# Side-chain substitutions in an antibody Fv against a Ferrimonas DUF2750 protein

The site on this DUF2750 domain-containing protein from Ferrimonas poses a problem of mixed chemistry. Its largely helical surface sets acidic and basic side chains beside aromatic and aliphatic ones, so a binder must accommodate both charge and nonpolar surface.

Target sequence: MINMNTVSDTVKRFVDATFEGRGFWGLTKGDEWVICDSAQFENADVLPLWSSESAAREHCVEEWEEYEVAMIPLEDFFEIWLNELNQDGVLIGCDWQLSLDGEEIDAMELAKLYQA

Starting Fv: VH: DVQLQESGPSLVKPSQTLSLTCSVTGDSISSGYWSWIRKFPGNRLEYMGYVNEDDDTYYNPSLKSRISITRDTSKNQYYLDLNSVTTEDTATYYCANLLYGYWGQGTLVTVSA VL: DIVLTQSPATLSVTPGNSVSLSCRASQSVRISVHWYQQKSHESPRLLIKFAKYLLSGIPSRFSGSGSGTDFTLSINSVETEDFGMYFCQQYYDVHRTFGGGTKLEIK

Predicted structure:
């Protein structure tokens, strides 16, 4: 059982905002989503996601300048994305700042926070 | 443990403003989405709206011209103001955080001349 | 507004028997239906999120199913503490709406 009191403030705010906003915002180019290397685990990938369109759009600069902001509806996250992310061991980056340092969380662990 | 408690008048006259307070303990309202819901006689539930950590609000369109939801983080309280009430506003009012399933016990407000 | 229609309005059951409660949405809400129980003089109690995810602490005799427009809450072997009102709610739209409720009462 996940206790919200043990989750960082950043992850808690991310969960609250994406629940109320009914989705996540990420960066895409064609069919490709931005994927980064994990800061915590060697050979692990992170899907950075933001809780607002404007926060995600701030990252469409420099090497990501040609990327577009796209929404993953919350229902799509649970019905489609979760199983793939879990099988591939892809972590979720939660509302990263432009420095690209920030919270990473396992996709299944993130999903449990919405069910808490 | 998180607890929410509604307080305010139980009787309000038509055309006046209904003002309620939700006192929150066990969690801080400085983050999250804090809602008001009401239950009419006959068990119909109506979502009224929320206020969040940026003081952004959402209001039910049917109430938008009459409703205000605000907060005071120093008191860990948030508030409902519903203007120009009529007898149709008689209901049990709940404060809630819907993501976590936190609900207050509810307070019955009767609008009567 | 997305209208949620619950049926039946009242369901009488003998403890030990199983029941199913229906919630139908006026348009697709995908999986975004949550279920609440409310007993007399109590606050609503959240049972199920996203059609089928049972909250911690809720007895396993409760289950949910459905997607799109048709949703079901099932109670296997009803116990005396299960009597009360049951509401569905959609979270698909920012304007949340609730069903009219089903009263579960002892036969």
């Amino acid at each position: 059982m996940i206790n919200m009191n043990t989750v960082s403030d950043t992850v808690k705010r991310f969960v609250d905002a994406t629940f109320e906003g009914r989705g996540f915002w990420g960066l895409t180019k064609g069919d490709e989503w931005v994927i980064c290397d994990s800061a915590q685990f060697e050979n692990a990938d992170v899907l950075p996601l933001w809780s607002s369109e404007s926060a995600a759009r701030e990252h469409c600069v420099e090497e990501w300048e040609e990327y577009e902001v796209a929404m993953i509806p919350l229902e799509d996250f649970f019905e489609i994305w979760l199983n793939e992310l879990n099988q591939d061991g892809v972590l979720i980056g939660c509302d990263w700042q432009l420095s690209l340092d920030g919270e990473e969380i396992d996709a299944m662990e993130l999903a449990k926070l919405y069910q808490a | 443990d998180v607890q929410l408690q509604e307080s305010g008048p139980s009787l309000v006259k038509p055309s006046q403003t209904l003002s309620l307070t939700c006192s929150v303990t066990g969690d801080s309202i400085s983050s999250g989405y804090w809602s008001w819901i009401r239950k009419f006689p006959g068990n119909r539930l109506e979502y009224m709206g929320y206020v969040n950590e940026d003081d952004d609000t959402y209001y039910n369109p049917s109430l938008k011209s009459r409703i205000s939801i605000t907060r005071d983080t120093s008191k860990n309280q948030y508030y409902l103001d519903l203007n120009s009430v009529t007898t149709e506003d008689t209901a049990t009012y709940y404060c809630a955080n819907l993501l976590y399933g936190y609900w207050g016990q509810g307070t019955l407000v009767t609008v009567s001349a | 507004d997305i209208v949620l229609t619950q049926s039946p309005a009242t369901l009488s059951v003998t403890p030990g028997n199983s029941v199913s409660l229906s919630c139908r949405a006026s348009q697709s809400v995908r999986i975004s239906v949550h279920w609440y129980q409310q007993k007399s003089h109590e606050s609503p109690r959240l049972l199920i999120k996203f059609a089928k995810y049972l909250l911690s602490g809720i007895p396993s005799r409760f289950s949910g199913s459905g997607s799109g427009t048709d949703f079901t809450l099932s109670i296997n072997s009803v116990e005396t503490e299960d009597f009360g009102m049951y509401f569905c709610q959609q979270y698909y739209d920012v304007h949340r709406t609730f069903g009219g409720g089903t009263k579960l009462e002892i036969k």

Residues are numbered sequentially along each chain, not by an antibody convention. All structures and effects on binding are computed predictions rather than measurements. Each variant is made from the running best, initially the starting Fv, and compared with it.

## 1. Heavy-chain Tyr100Asp

The Tyr100Asp variant is predicted to bind far more weakly than the running best. In CDR-H3, Tyr100 packs against target Met4 and hydrogen-bonds to target Asp16. The variant has no reliable pose, but a carboxylate here plausibly repels Asp16.

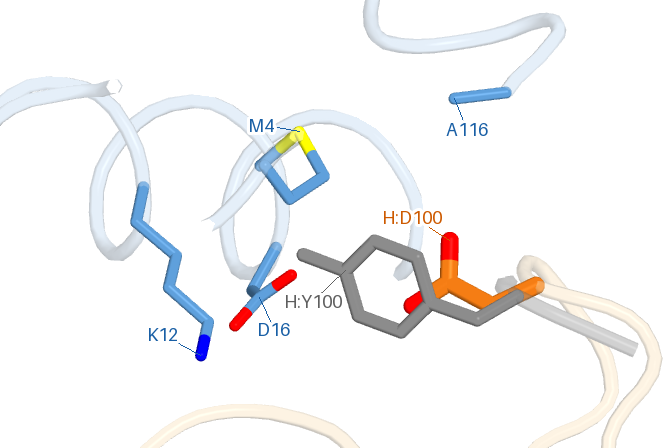
Heavy-chain Tyr100Asp is overlaid on the earlier pose near target Met4, Lys12 and Asp16, with the old side chain gray, the new one orange and target residues blue. Dashes in these pictures mark polar contacts in a single prediction; the text goes by what most predictions agree on, which may be fewer bonds.

## 2. Light-chain Lys49Tyr and Arg96Phe

Following Lys49Tyr and Arg96Phe, the modelled complex is much less stable. Framework Lys49 hydrogen-bonds to the backbone of target Tyr114 and Ala116, while Arg96 in CDR-L3 forms a salt bridge with target Glu20. Losing either cation could matter, and no dependable pose emerges to distinguish them.

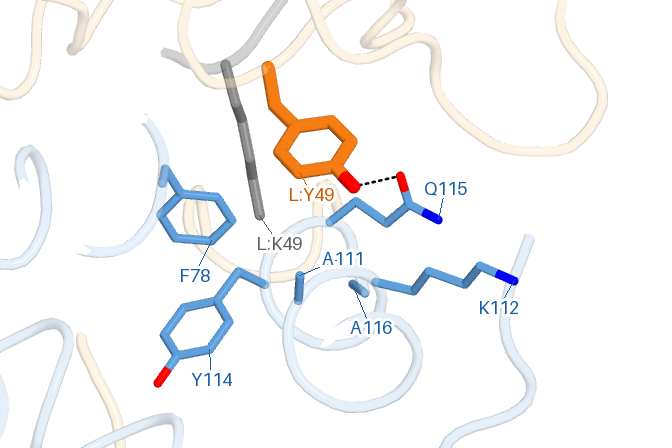
Light-chain Lys49Tyr is shown with target Tyr114, Gln115 and Ala116.

## 3. Heavy-chain Tyr33Arg and Leu99Ala, light-chain Tyr91Leu

Together, Tyr33Arg, Leu99Ala and Tyr91Leu are expected to weaken binding greatly. Tyr33 in CDR-H1 rests on target Asp16, Ala17 and Glu20, while Leu99 in CDR-H3 and Tyr91 in CDR-L3 both touch target Phe19. The variant's placement is uncertain, and disrupted packing at any of these positions could be responsible.

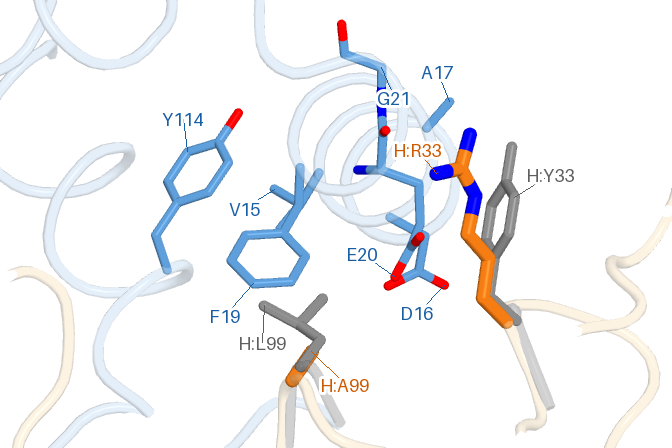
Heavy-chain Leu99Ala and Tyr33Arg are overlaid on the earlier pose near target Asp16, Ala17, Phe19 and Glu20.

## 4. Light-chain Arg30Ser

Arg30Ser likely disfavors complex formation strongly. In CDR-L1, Arg30 lies against target Glu75 and forms salt bridges with target Asp76 and Glu79. No credible pose remains, probably because short, neutral serine cannot complement this acidic cluster.

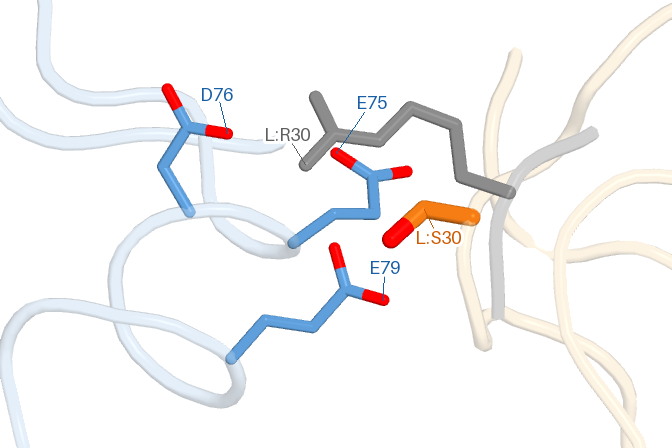
Light-chain Arg30Ser is overlaid on the earlier pose beside target Glu75, Asp76 and Glu79.

## 5. Heavy-chain Leu99Tyr, light-chain Arg30Gln

The variant combining Leu99Tyr and Arg30Gln falls far short of the running best in predicted binding. Glutamine lacks the charge of Arg30, and tyrosine may crowd the space Leu99 fills against target Asp16 and Phe19. The pose is unresolved, and the effects cannot be separated.

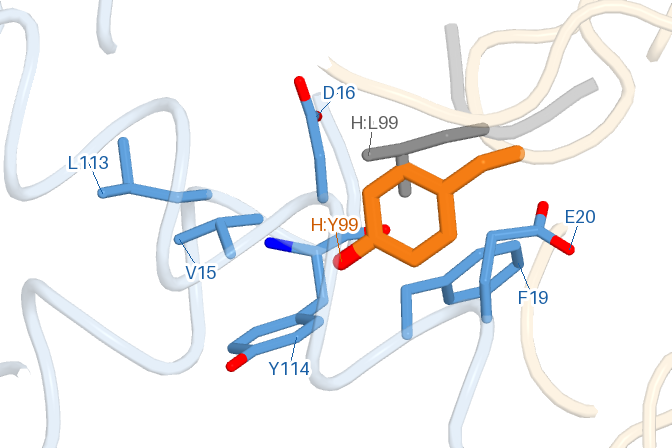
Heavy-chain Leu99Tyr is overlaid on the earlier pose near target Val15, Asp16 and Phe19.

## 6. Heavy-chain Tyr33Arg

With Tyr33Arg alone, the computed complex is far less stable and has no well-defined pose. Although target Asp16 and Glu20 might seem to invite a cation, the flat ring apparently fits over them and Ala17 better. This substitution could by itself account for variant 3.

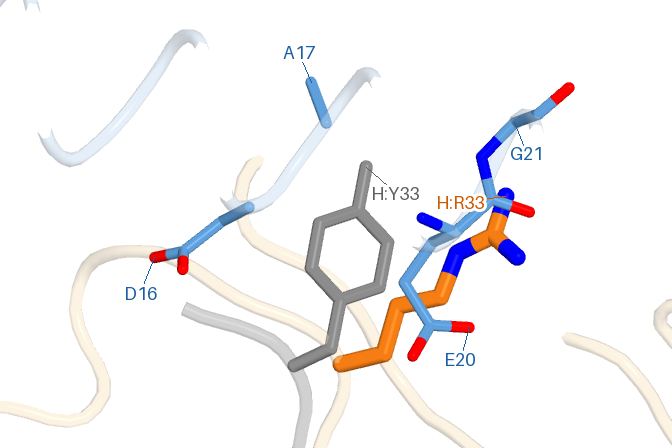
Heavy-chain Tyr33Arg is overlaid on the earlier pose beside target Asp16, Ala17 and Glu20.

## 7. Heavy-chain Tyr100Met, light-chain Val94Leu

Tyr100Met with Val94Leu is expected to weaken binding. Methionine cannot replace the hydrogen bond from Tyr100 to target Asp16, while Val94 in CDR-L3 only grazes target Arg22. The lost bond is a plausible cause, but neither substitution is isolated and the pose is unreliable.

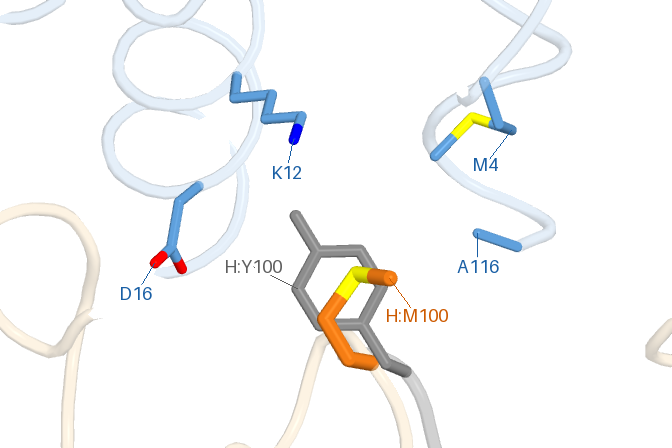
Heavy-chain Tyr100Met is shown with target Met4, Lys12 and Asp16.

## 8. Light-chain Arg30Gly and Tyr91Ile

Arg30Gly with Tyr91Ile likely disfavors complex formation by a wide margin, leaving no trustworthy pose. Glycine removes the side chain paired with target Asp76 and Glu79, and isoleucine replaces a ring against target Phe19. Given variant 4, losing Arg30 may be explanation enough.

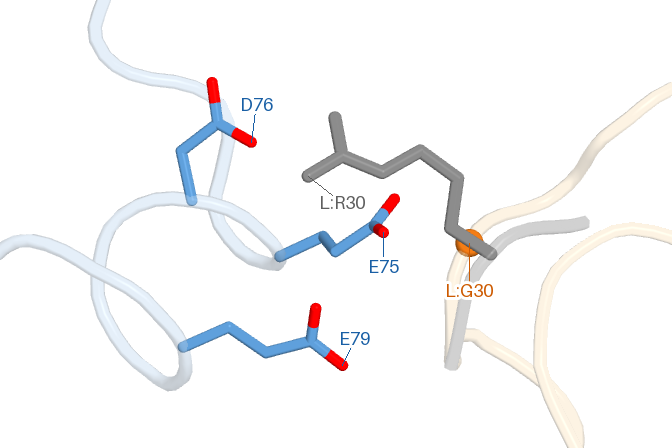
Light-chain Arg30Gly is shown with target Glu75, Asp76 and Glu79.

## 9. Heavy-chain Tyr100Arg

The Tyr100Arg variant outperforms the running best in predicted binding and is carried forward. Packing against target Met4 is lost, but the hydrogen bond to target Asp16 becomes a salt bridge. That pairing apparently outweighs the nearby positive charge of target Lys12, consistent with the poorer showing of aspartate and methionine here.

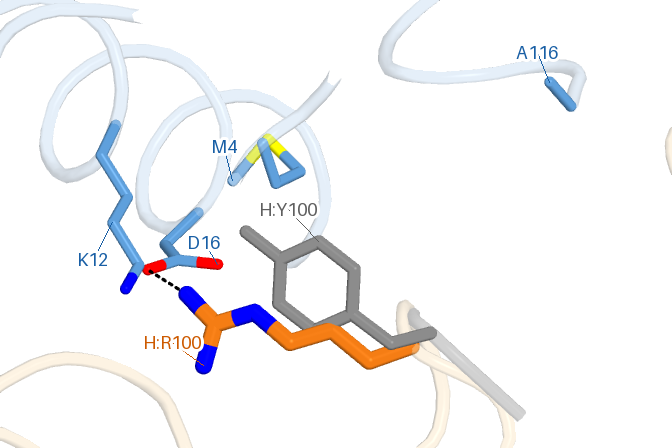
Heavy-chain Tyr100Arg is shown with target Met4, Lys12 and Asp16.

## 10. Light-chain Arg30Ser

Following Arg30Ser, now alongside heavy-chain Arg100, the modelled complex is again much less stable and cannot be placed reliably. The new heavy-chain salt bridge does not appear to compensate for losing those to target Asp76 and Glu79.

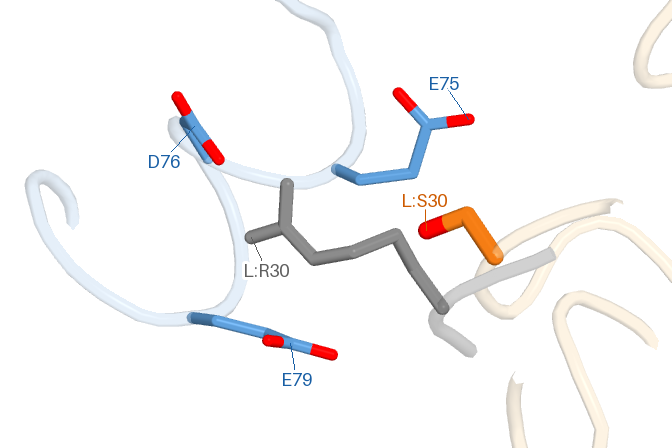
Light-chain Arg30Ser is shown with target Glu75, Asp76 and Glu79.

## 11. Light-chain Tyr91Asp

Tyr91Asp is expected to improve binding and is retained. Tyr91 packs against target Phe19 and hydrogen-bonds to target Glu20. Aspartate gives up these contacts, keeps a backbone hydrogen bond to target Arg22, and adds packing and a salt bridge with that residue.

Charge pairing may explain the gain, although other contacts shift too. Heavy-chain Tyr50 and Leu99 reach target Glu20 and Tyr114, respectively, while light-chain Tyr92 releases Arg22.

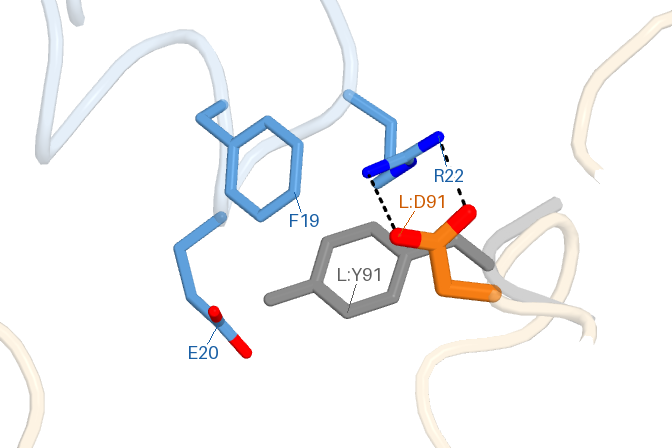
Light-chain Tyr91Asp is shown with target Phe19, Glu20 and Arg22.

## 12. Light-chain Arg30Asn

Arg30Asn likely disfavors complex formation. Asparagine still touches target Glu75 but loses the salt bridges to Asp76 and Glu79. Light-chain Lys52 pairs with Glu79 instead, which may cushion the loss of charge.

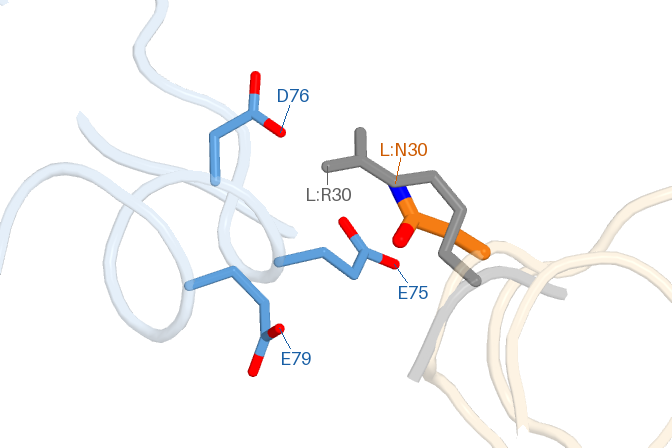
Light-chain Arg30Asn is shown with target Glu75, Asp76 and Glu79.

## 13. Heavy-chain Leu99Lys and Arg100Asp

The variant carrying Leu99Lys and Arg100Asp greatly underperforms the running best in predicted binding, with no settled pose. Lysine brings charge to where Leu99 meets target Phe19 and Tyr114, and aspartate replaces the cation facing target Asp16. Either could be costly, though Asp100 alone is already unfavorable in variant 1.

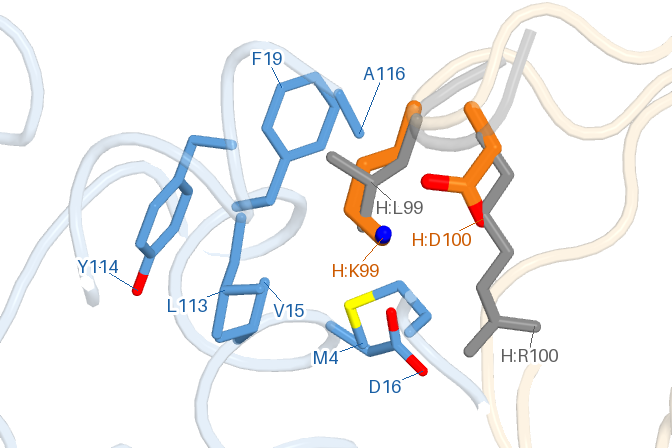
Heavy-chain Leu99Lys and Arg100Asp are shown with target Asp16, Phe19 and Tyr114.

## 14. Light-chain Leu55Gln and His95Pro

Following Leu55Gln and His95Pro, the modelled complex is much more stable, and both are kept. In CDR-L2, Leu55 packs against target Gln115 and Ala116, whereas glutamine hydrogen-bonds to the Gln115 backbone. Neither residue at position 95 contacts the target consistently, though proline may stiffen CDR-L3.

Light-chain Ile31 and Phe50 gain packing with target Phe78 and Gln115, respectively, while light-chain Asp91 loses its salt bridge. Neither substitution can be credited alone.

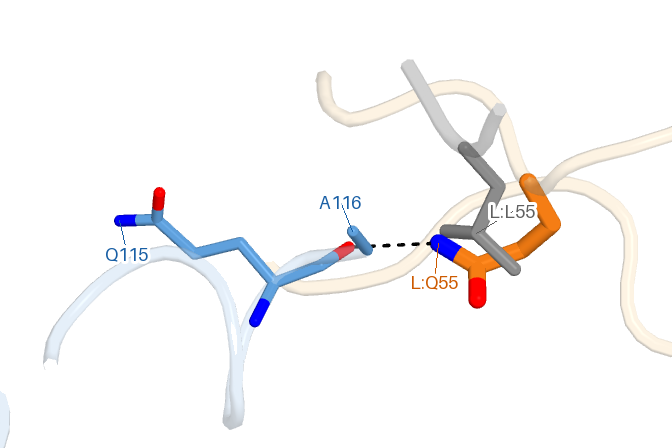
Light-chain Leu55Gln is shown with target Gln115 and Ala116.

## 15. Light-chain Asp91Phe

Asp91Phe is expected to weaken binding. Asp91 now only brushes target Phe19 and Arg22, and phenylalanine restores packing against Phe19. However, light-chain Ile31 leaves target Phe78, and light-chain Lys49 and Gln55 lose hydrogen bonds to the backbone of target Tyr114 and Gln115. The ring may shift the light chain out of its preferred position.

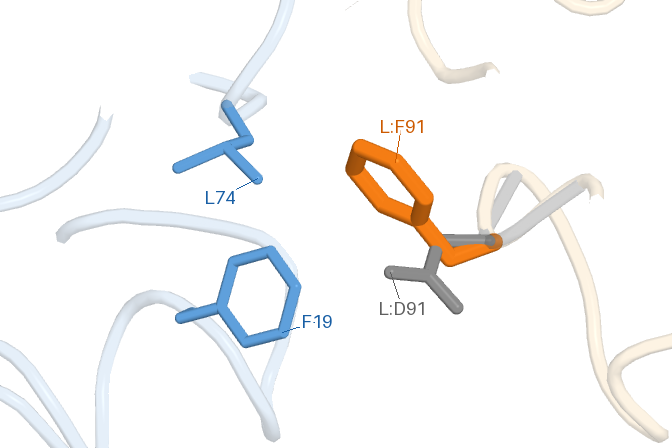
Light-chain Asp91Phe is shown with target Phe19 and Leu74.

## 16. Heavy-chain Asp27Phe

Asp27Phe likely leaves complex formation essentially unaffected and is not adopted. Asp27 in CDR-H1 forms a salt bridge with target Lys12, whereas phenylalanine makes no persistent contact. Heavy-chain Arg100 is also no longer close to Lys12, so reduced repulsion may offset the lost attraction.

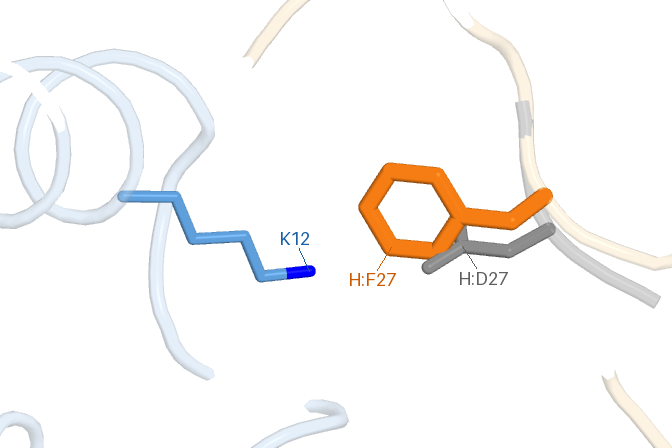
Heavy-chain Asp27Phe is shown with target Lys12.

## 17. Heavy-chain Tyr33Lys

The Tyr33Lys variant's predicted binding falls well below that of the running best, and its pose is indeterminate. As with arginine, a flexible cation seems a poor replacement for the ring covering target Asp16, Ala17 and Glu20.

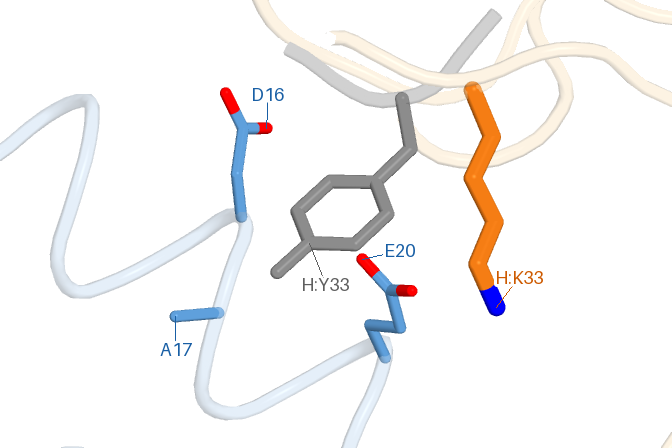
Heavy-chain Tyr33Lys is shown with target Asp16, Ala17 and Glu20.

## 18. Heavy-chain Gly101Asn, light-chain Val33Leu and Val94Arg

Following Gly101Asn, Val33Leu and Val94Arg, the computed complex is more stable, and all are retained. None of the original residues contacts the target steadily, nor does Asn101 or Leu33, but Arg94 forms a salt bridge with target Glu20. Target Arg22 also regains its salt bridge with light-chain Asp91 and exchanges a hydrogen bond with light-chain Tyr92 for one with Ser32. This polar network may explain the gain, though the individual contributions are unresolved.

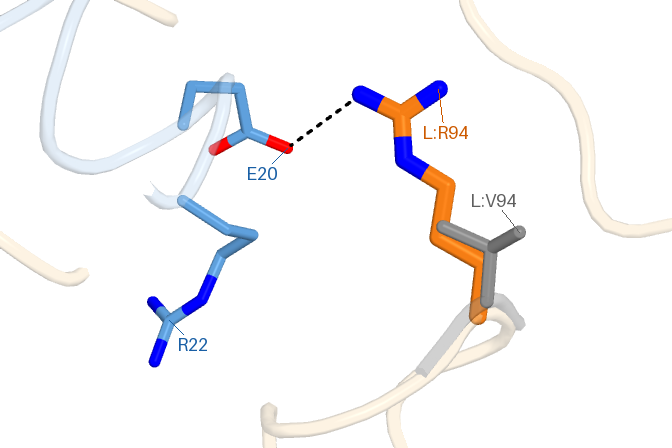
Light-chain Val94Arg is shown with target Glu20 and Arg22.

## The resulting design

Variant 18 is the overall best, with a confidently modelled interface and predicted binding far better than that of the starting Fv. It carries heavy-chain Tyr100Arg and Gly101Asn, and light-chain Val33Leu, Leu55Gln, Tyr91Asp, Val94Arg and His95Pro.

Final Fv: VH: DVQLQESGPSLVKPSQTLSLTCSVTGDSISSGYWSWIRKFPGNRLEYMGYVNEDDDTYYNPSLKSRISITRDTSKNQYYLDLNSVTTEDTATYYCANLLRNYWGQGTLVTVSA VL: DIVLTQSPATLSVTPGNSVSLSCRASQSVRISLHWYQQKSHESPRLLIKFAKYLQSGIPSRFSGSGSGTDFTLSINSVETEDFGMYFCQQDYDRPRTFGGGTKLEIK

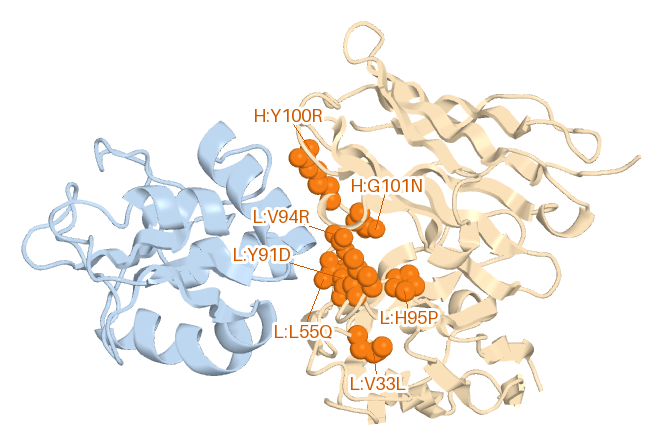
The final complex shows the target in pale blue, the binder in pale orange and the side chains that differ from the start as orange spheres.

## What the target asks of a binder

The predictions favor charges matched to specific partners: light-chain Arg30 against target Asp76 and Glu79, heavy-chain Arg100 against Asp16, and light-chain Asp91 beside Arg22. Light-chain Arg94 and Arg96 pair with target Glu20, and light-chain Lys49 and Gln55 donate hydrogen bonds to the target's C-terminal backbone, although none of these is tested alone.

The favored packing comes from heavy-chain Tyr33 over target Asp16, Ala17 and Glu20. Heavy-chain Leu99 and light-chain Ile31 and Phe50 add nonpolar cover around target Phe19 and Phe78.

The predictions argue against a neutral residue at light-chain position 30, an aromatic ring in place of light-chain Asp91, and an acid at heavy-chain position 100. They also disfavor a cation in place of heavy-chain Tyr33, even with acidic target residues close by.